The target is an integrase from Pseudomonadota, possibly a single domain of it.

Target sequence: MTSLVSLRGEDDTLWAVIATAGRKSRVANVYRSRADALQDSAWRAQQVSAYEDWLRRSRQPVPHYSVAPIRRADLPKKWSPLPALGFLRGQFI

Starting binder sequence: MSLKEKVREELKSKSLKELFRLHIYWWRKRKEKGFDIDSRESIIYLTIAVEIARRFLAKKGKAPYPDYLQ

Here is the predicted structure of the unmutated complex.
């Protein structure tokens, strides 16, 4: 018997890059490929690390990124992505 | 060849500055056409995003042009 979780995961699942700052979180981007989502997430994290001194001196929150599976239905109807370097313009969430 | 694969091949010859310019253009096109992850505009935009990520993960360093965020 084929696992229902495996079949639903492959057909129905998107891979979300999730931005977290303080107690708030937002879906920053979605991909069909987990590998692509991981690369996006890693690059966002790398850029935050590269700008960490600026963030600290500017007293800005330091965003954190993770990747999680979601269903397409879990995205708000009016969802919009968060640009990868949005935090440089005050767009942390 | 899929659209994603075709775009990825075309991006290999682009400089990082060209990639950021294309990223901004296709961000706007994607926004005009809505969110749909499977739209042509989204596929192009996301492929550019991944190529930028891949290059910076290999080279490390700060992205040079915050202006592309618009």

Every structure and every verdict on binding here comes from computation, not from experiment.

## Trial 1

How does the starting binder respond to K62M and A63S, in the loop after helix 3?

Result: The variant ranks far lower, so the starting design remains the parent sequence. Binder Lys62 rests against target Ala50 and Tyr51, while the backbone of binder Ala63 hydrogen-bonds to target Gln47 and Tyr51. The variant cannot be placed reliably, so disruption of these contacts is only an inference.

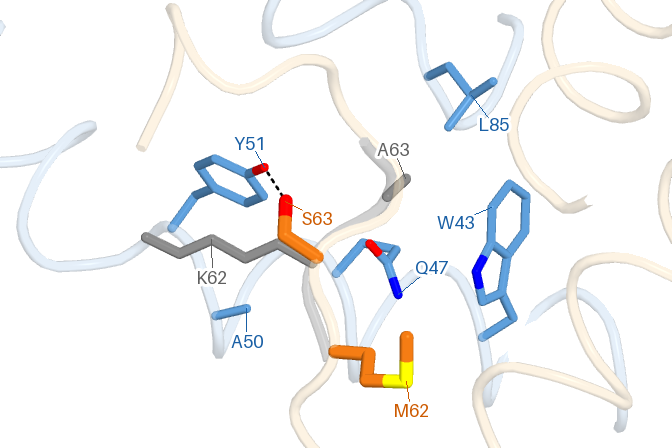
K62M and A63S, with old side chains in gray, new ones in orange, and target residues including Gln47, Ala50 and Tyr51 in blue. Here and below, any dashes link polar atoms that lie close in one sampled model; the text counts only contacts that most of the models share.

## Trial 2

What follows from D38L, in the loop before helix 3, and F56P, within that helix?

Result: The calculation strongly disfavors the pair. Binder Asp38 forms salt bridges with target Arg32 and Arg72, which leucine cannot do. Binder Phe56 lies against target Trp43, and proline removes the aromatic ring and tends to break helices. Either could explain why no dependable complex emerges.

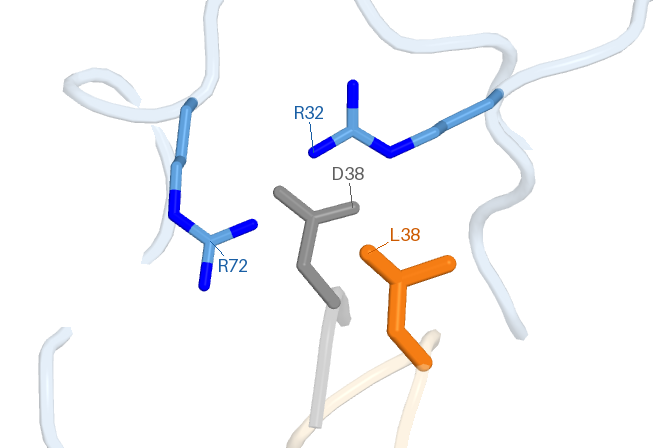
D38L beside target Arg32 and Arg72.

## Trial 3

What is the effect of W27R in helix 2 with P64G in the loop before helix 4?

Result: This is a better predicted binder and becomes the parent sequence. Binder Trp27 lies against target Pro81 and Pro83, whereas the new arginine only grazes target Ile93. Binder position 64 has no lasting contact before or after.

The binder shifts, giving up backbone hydrogen bonds to target Gln47 and the contact between its Lys62 and target Tyr51. In exchange, its Tyr65 hydrogen-bonds to target Trp43 and Gln46 and packs against the latter. Glycine's flexibility may let helix 4 settle differently, but neither change is tested alone.

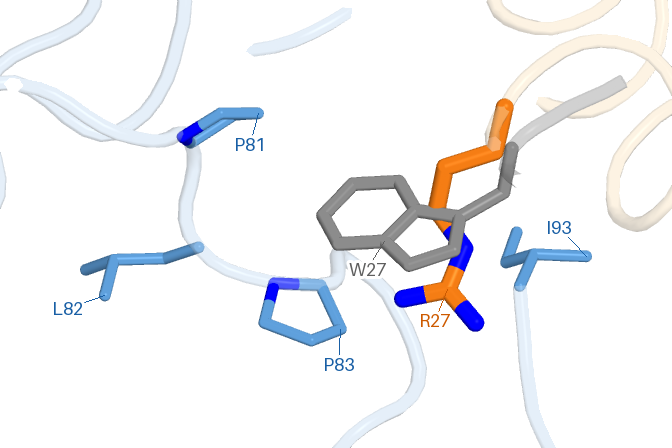
W27R with target Pro81, Pro83 and Ile93.

## Trial 4

How do K4H and R8E in helix 1 fare alongside F56M?

Result: They give a much poorer predicted binder, with no trustworthy placement. Binder Lys4 forms a salt bridge with target Asp36, and binder Arg8 sits close by. A mostly neutral histidine and a negative glutamate probably suit that acid poorly, while methionine offers target Trp43 no aromatic face.

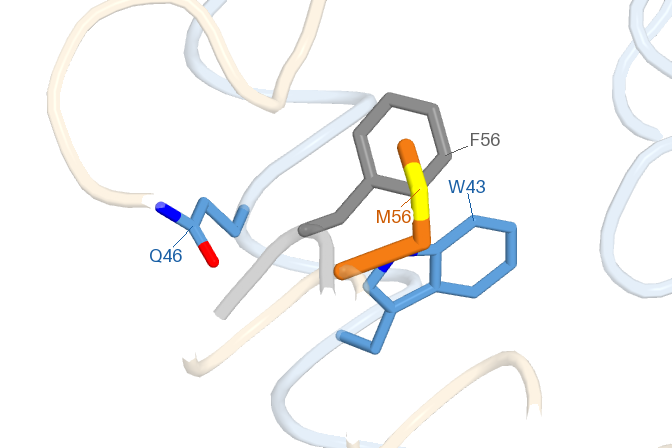
F56M near target Trp43 and Gln46.

## Trial 5

Where does the design rank with R30H in helix 2 and F35D in the following loop?

Result: It ranks far below the parent sequence. Binder Arg30 makes only light contacts, but binder Phe35 covers target Trp79, Ser80 and Pro81. A small, charged aspartate plausibly mismatches this largely nonpolar patch, though the variant's modelled position is too uncertain to show it.

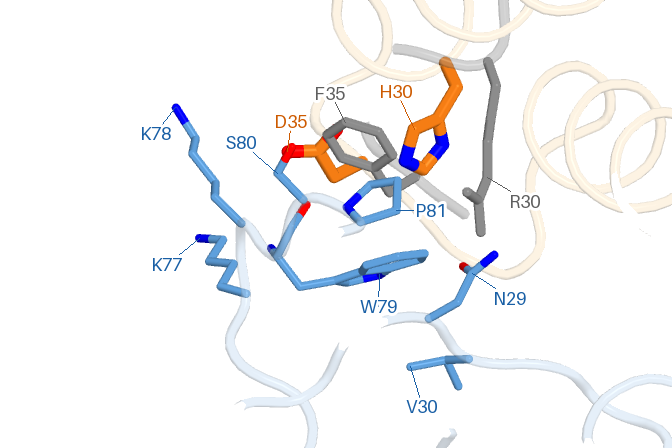
R30H and F35D with target Asn29, Val30, Trp79, Ser80 and Pro81.

## Trial 6

What happens when R54Q and F56Q in helix 3 join Y68L in helix 4?

Result: The set is heavily disfavored by the calculation. Locally it looks reasonable: binder Gln54 gains a hydrogen bond to target Gln39, and binder Gln56 still meets target Trp43. Binder Leu68 keeps target Tyr51 and adds Leu85 and Arg89. However, the binder moves, and its Tyr65 loses the hydrogen bonds to target Trp43 and Gln46, which may outweigh those gains.

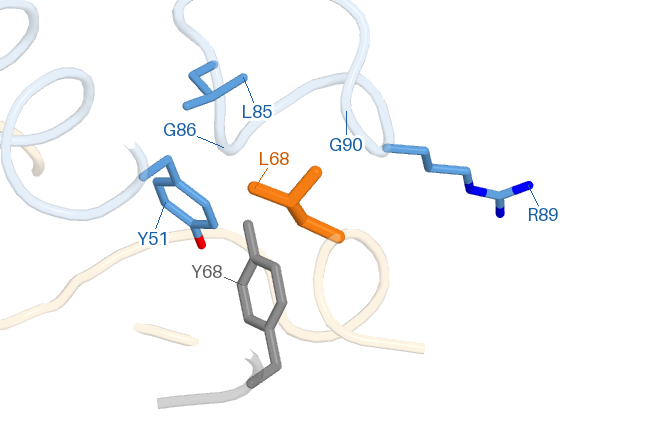
Y68L near target Tyr51, Leu85 and Arg89, with the old binder overlaid on the new pose.

## Trial 7

How does F56P fare when paired with Y68R?

Result: The design ranks much lower and finds no convincing fit. Two aromatic contacts are at stake, binder Phe56 with target Trp43 and binder Tyr68 with target Tyr51. Both binder rings are removed, and proline may also distort helix 3.

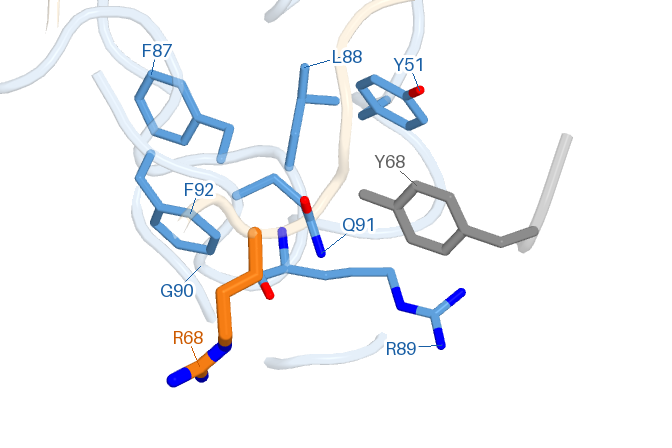
Y68R near target Tyr51, Leu88 and Arg89, with the variant overlaid on the earlier pose.

## Trial 8

What do Y45H and A53V in helix 3 do together with K4R?

Result: A far poorer predicted binder emerges, its placement unresolved. Arginine keeps the charge that binder Lys4 presents to target Asp36, and binder Tyr45 only brushes target Asn29. Binder Ala53 nestles against target Gln39 and Trp43, where branched valine may be too bulky, although its effect is not isolated.

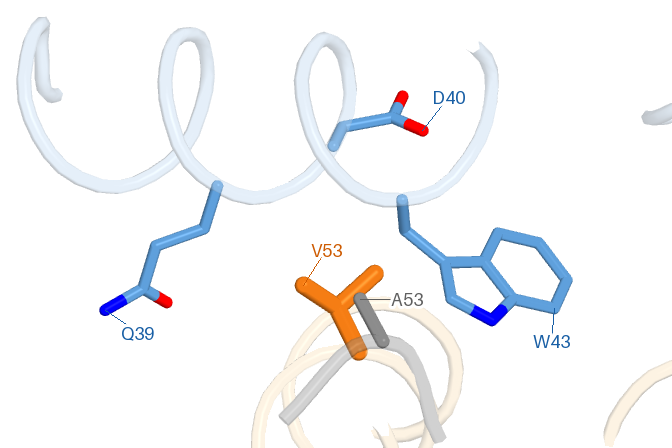
A53V beside target Gln39, Asp40 and Trp43.

## Trial 9

What if A53V comes instead with its neighbor I52Y?

Result: The calculation strongly disfavors this pair too. Binder Ile52 contacts target Trp43 and Ile93, so both changes enlarge side chains that already meet the same tryptophan. Crowding is a reasonable guess, but there is no reliable complex to inspect.

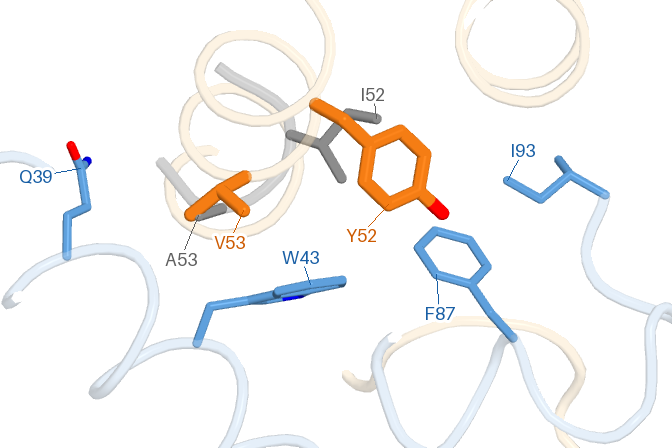
I52Y and A53V with target Gln39, Trp43 and Ile93.

## Trial 10

How does the binder take L46F in helix 3, along with R54Q and K62T?

Result: It ranks far lower, with no clear binding arrangement. In the parent sequence, Leu46 sits against target Tyr31, binder Arg54 skims target Asp36 and Gln39, and binder Lys62 meets target Ala50. Phenylalanine might overfill the first site, and threonine might fall short of the last.

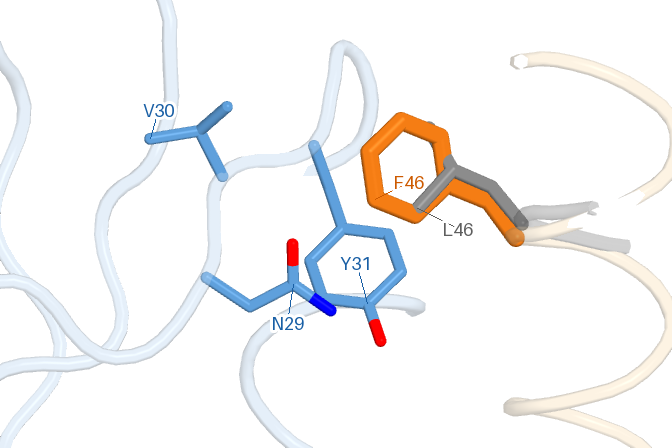
L46F with target Asn29, Val30 and Tyr31.

## Trial 11

What does the calculation make of K4Y with F56I?

Result: It disfavors them by a wide margin and cannot position the variant with confidence. Tyrosine lacks the charge that pairs binder Lys4 with target Asp36. Isoleucine keeps binder position 56 hydrophobic, but its branched shape may fit target Trp43 less well than a flat ring.

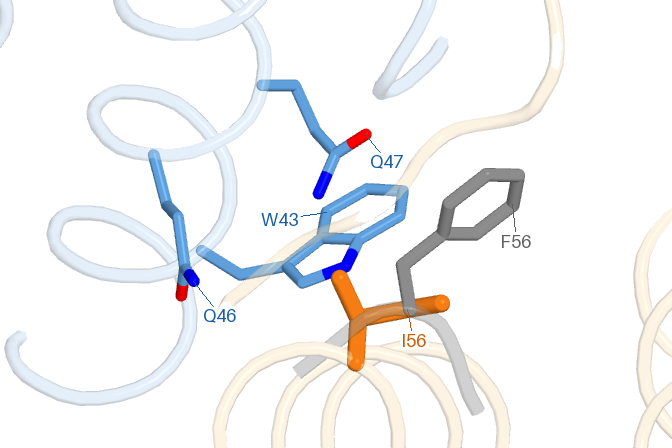
F56I beside target Trp43, Gln46 and Gln47.

## Trial 12

How do the hydrophobic exchanges F56L and L57F in helix 3 and Y68W in helix 4 turn out?

Result: The variant is a much poorer predicted binder. Binder Leu57 fits among target Gln39, Ala42, Trp43 and Gln46, while binder Phe56 and Tyr68 meet target Trp43 and Tyr51, respectively. The new contacts are uncertain, but the outcome suggests that shape matters as well as hydrophobicity.

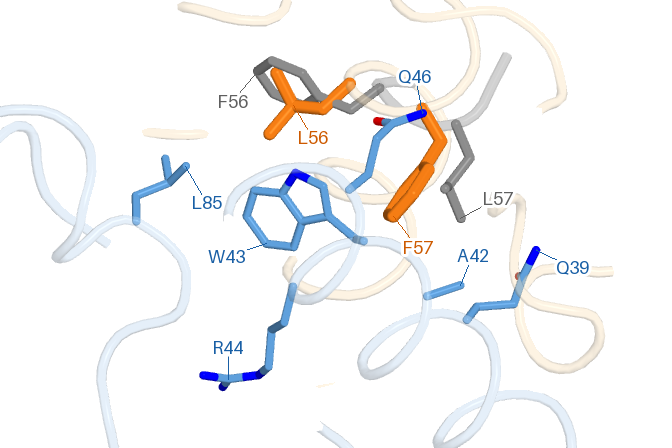
F56L and L57F near target Gln39, Ala42, Trp43 and Gln46, with the variant overlaid on the earlier pose.

## Trial 13

What comes of placing phenylalanine in helices 2, 3 and 4 through R30F, L57F and Y65F?

Result: The design ranks lower. In a shifted pose, binder Phe30 settles against target Trp79 and Pro81. Binder Phe57 keeps target Ala42 and Gln46 but leaves Gln39 and Trp43. Without its hydroxyl, binder residue 65 loses the hydrogen bonds to target Trp43 and Gln46 and merely grazes target Leu88. These losses may mask a gain at position 30.

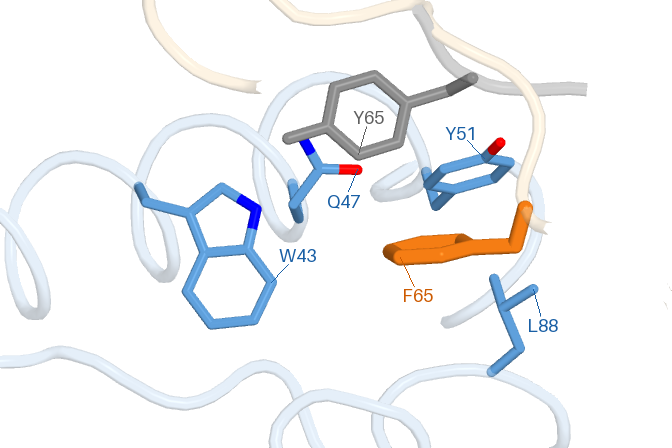
Y65F with target Trp43, Gln47, Tyr51 and Leu88, the old binder superimposed on the new pose.

## Trial 14

Where do R8A and K62F leave the design?

Result: Far lower in rank than the parent sequence. Binder Arg8 lightly touches target Asp36 and binder Lys62 rests on target Ala50, but neither replacement holds a contact. Binder Tyr65 also loses its hydrogen bonds to target Trp43 and Gln46, so part of the cost may be indirect.

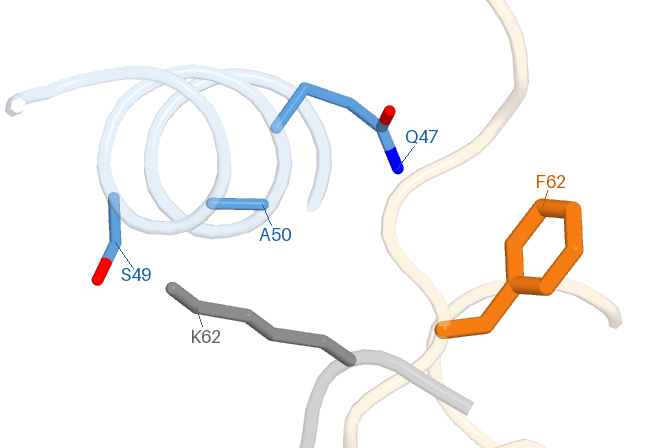
K62F near target Gln47, Ser49 and Ala50.

## Trial 15

What is the outcome of D38E with Y65A?

Result: The pair makes a far poorer predicted binder that lacks a credible docking position. Alanine removes the hydroxyl of binder Tyr65 and the ring that lies against target Gln46, Gln47, Ala50 and Tyr51. Glutamate preserves the charge facing target Arg32 and Arg72, though its extra length could also contribute.

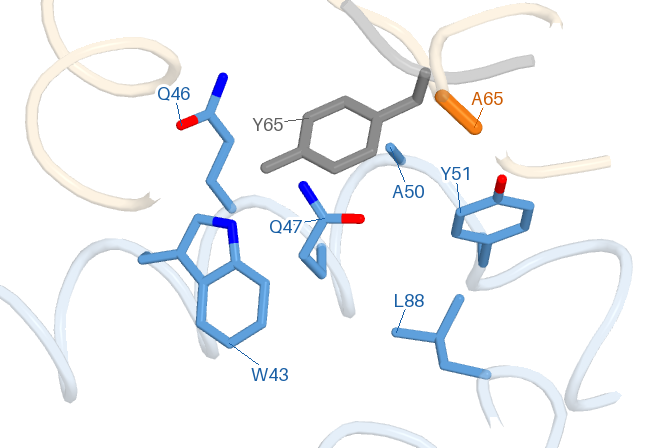
Y65A among target Trp43, Gln46, Gln47, Ala50 and Tyr51.

## Trial 16

How does R30F fare with A63P in the last loop and P66L in helix 4?

Result: The calculation favors this set, which is carried forward as the parent sequence. Binder Phe30 lies against target Trp79, which arginine only brushed. The backbone of binder Pro63 hydrogen-bonds to target Gln47, where alanine had no stable contact. Binder Leu66 keeps the backbone hydrogen bond to target Tyr51 and adds packing against it.

As the binder shifts, its Arg27 and Tyr45 engage target Pro81, and its Ile37 trades packing with target Tyr31 and Arg32 for Leu75. Better cover of target aromatic rings and a stiffer loop may both help, but the credit belongs to the set.

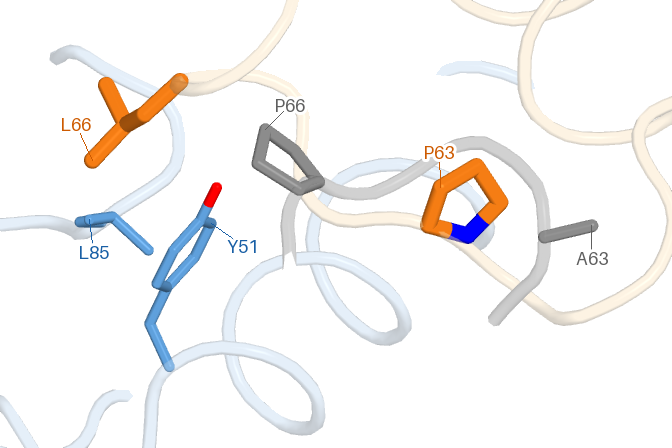
A63P and P66L near target Tyr51 and Leu85, with the old binder overlaid on the new pose.

## Trial 17

What do the adjacent changes Y65K and L66I do?

Result: They yield a poorer predicted binder. Binder Tyr65 now nestles among target Trp43, Gln47, Tyr51, Leu85 and Ile93 and hydrogen-bonds to the backbone of that isoleucine. Lysine holds none of these contacts, and binder Ile66 only skims target Gln47 and Tyr51. A flexible, charged chain seems ill suited to this largely nonpolar site.

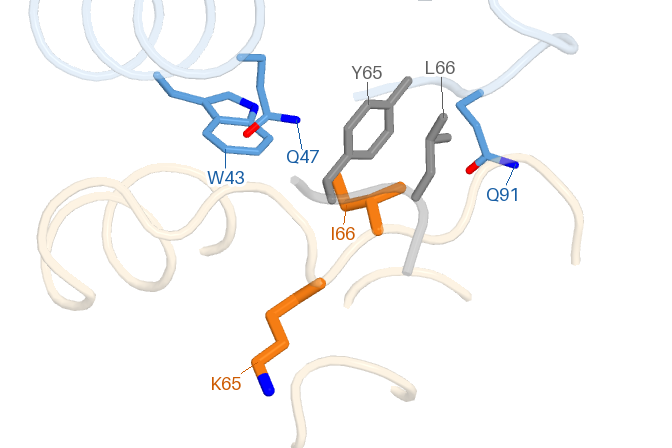
Y65K and L66I with target Trp43, Gln47 and Gln91, the old binder superimposed on the new pose.

## Trial 18

How does the combination F56V, L57W and Y65F compare with the parent sequence?

Result: It is sharply disfavored by the calculation. Binder Val56 still reaches target Trp43, but binder Trp57 meets target Ala42 and Gln46, losing Gln39 and Trp43. Binder Phe65 contacts target Tyr51 and Leu88 and loses the hydrogen bond to target Ile93. The binder shifts, and its Pro63 releases target Gln47. Thinner packing around target Trp43 may be part of the cost.

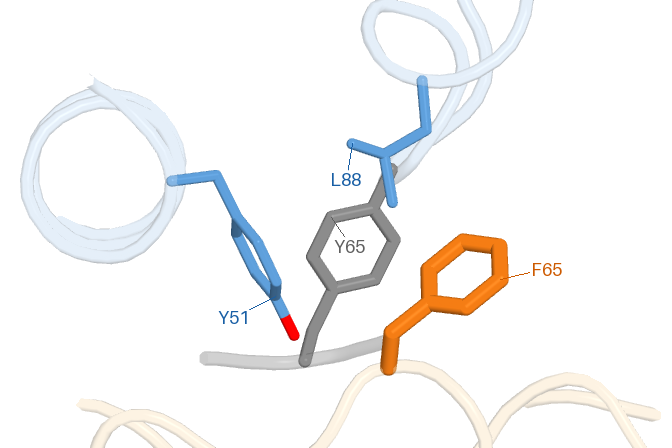
Y65F beside target Tyr51 and Leu88, with the old binder overlaid on the new pose.

## Trial 19

What happens with Y45L in helix 3 and L69F in helix 4?

Result: The variant ranks much lower. Binder Tyr45 leans on target Pro81 and binder Leu69 grazes target Ile93, while neither replacement keeps a contact. Binder Phe35 and Tyr65 also part from target Trp79 and Trp43, respectively, which may outweigh new packing by binder Phe30 and Ile37.

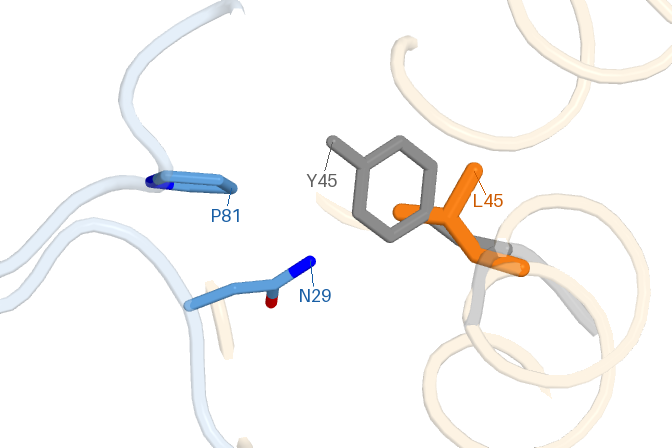
Y45L with target Asn29 and Pro81.

## What the predictions favor

The best design comes from trial 16. It carries W27R, R30F, A63P, P64G and P66L and is a far better predicted binder than the starting design.

Final sequence: MSLKEKVREELKSKSLKELFRLHIYWRRKFKEKGFDIDSRESIIYLTIAVEIARRFLAKKGKPGYLDYLQ

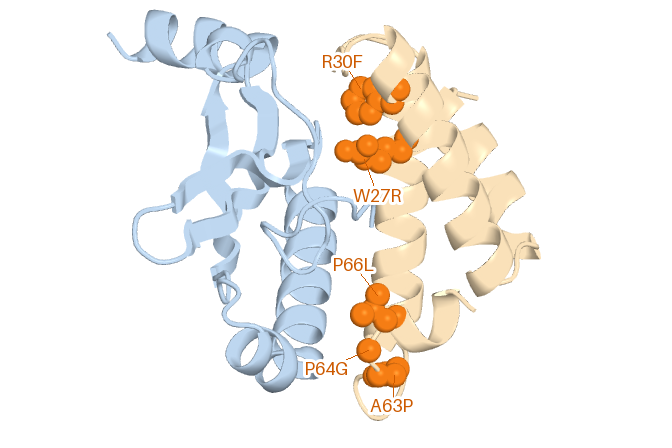
The final complex, with the target in pale blue, the binder in pale orange and side chains that differ from the start as orange spheres.

The predictions favor a closely fitted hydrophobic face on binder helix 3. Its Ile52, small Ala53, aromatic Phe56 and Leu57 surround target Trp43, while its Leu46 and Val50 cover target Tyr31. Further along the binder, they favor tyrosine at 65, offering both a ring and a hydroxyl, flanked by Pro63, Gly64 and Leu66 in a stretch whose backbone hydrogen-bonds to target Gln47 and Tyr51.

In the best model, aromatic side chains at binder positions 30, 35 and 45 cover the target patch from Trp79 to Pro81, and binder Arg27 hydrogen-bonds to that proline's backbone. Nonpolar binder Ile37 meets target Leu14, Val30 and Leu75. Complementary charges complete the interface: binder Lys4 pairs with target Asp36, and binder Asp38 with target Arg32 and Arg72.

The predictions disfavor designs that remove those charges, replace binder Phe35, Tyr45, Phe56 or Tyr65, enlarge binder positions 46, 52, 53 or 57, or put proline in helix 3. Because every trial combines changes, each of these preferences is an inference from groups of changes.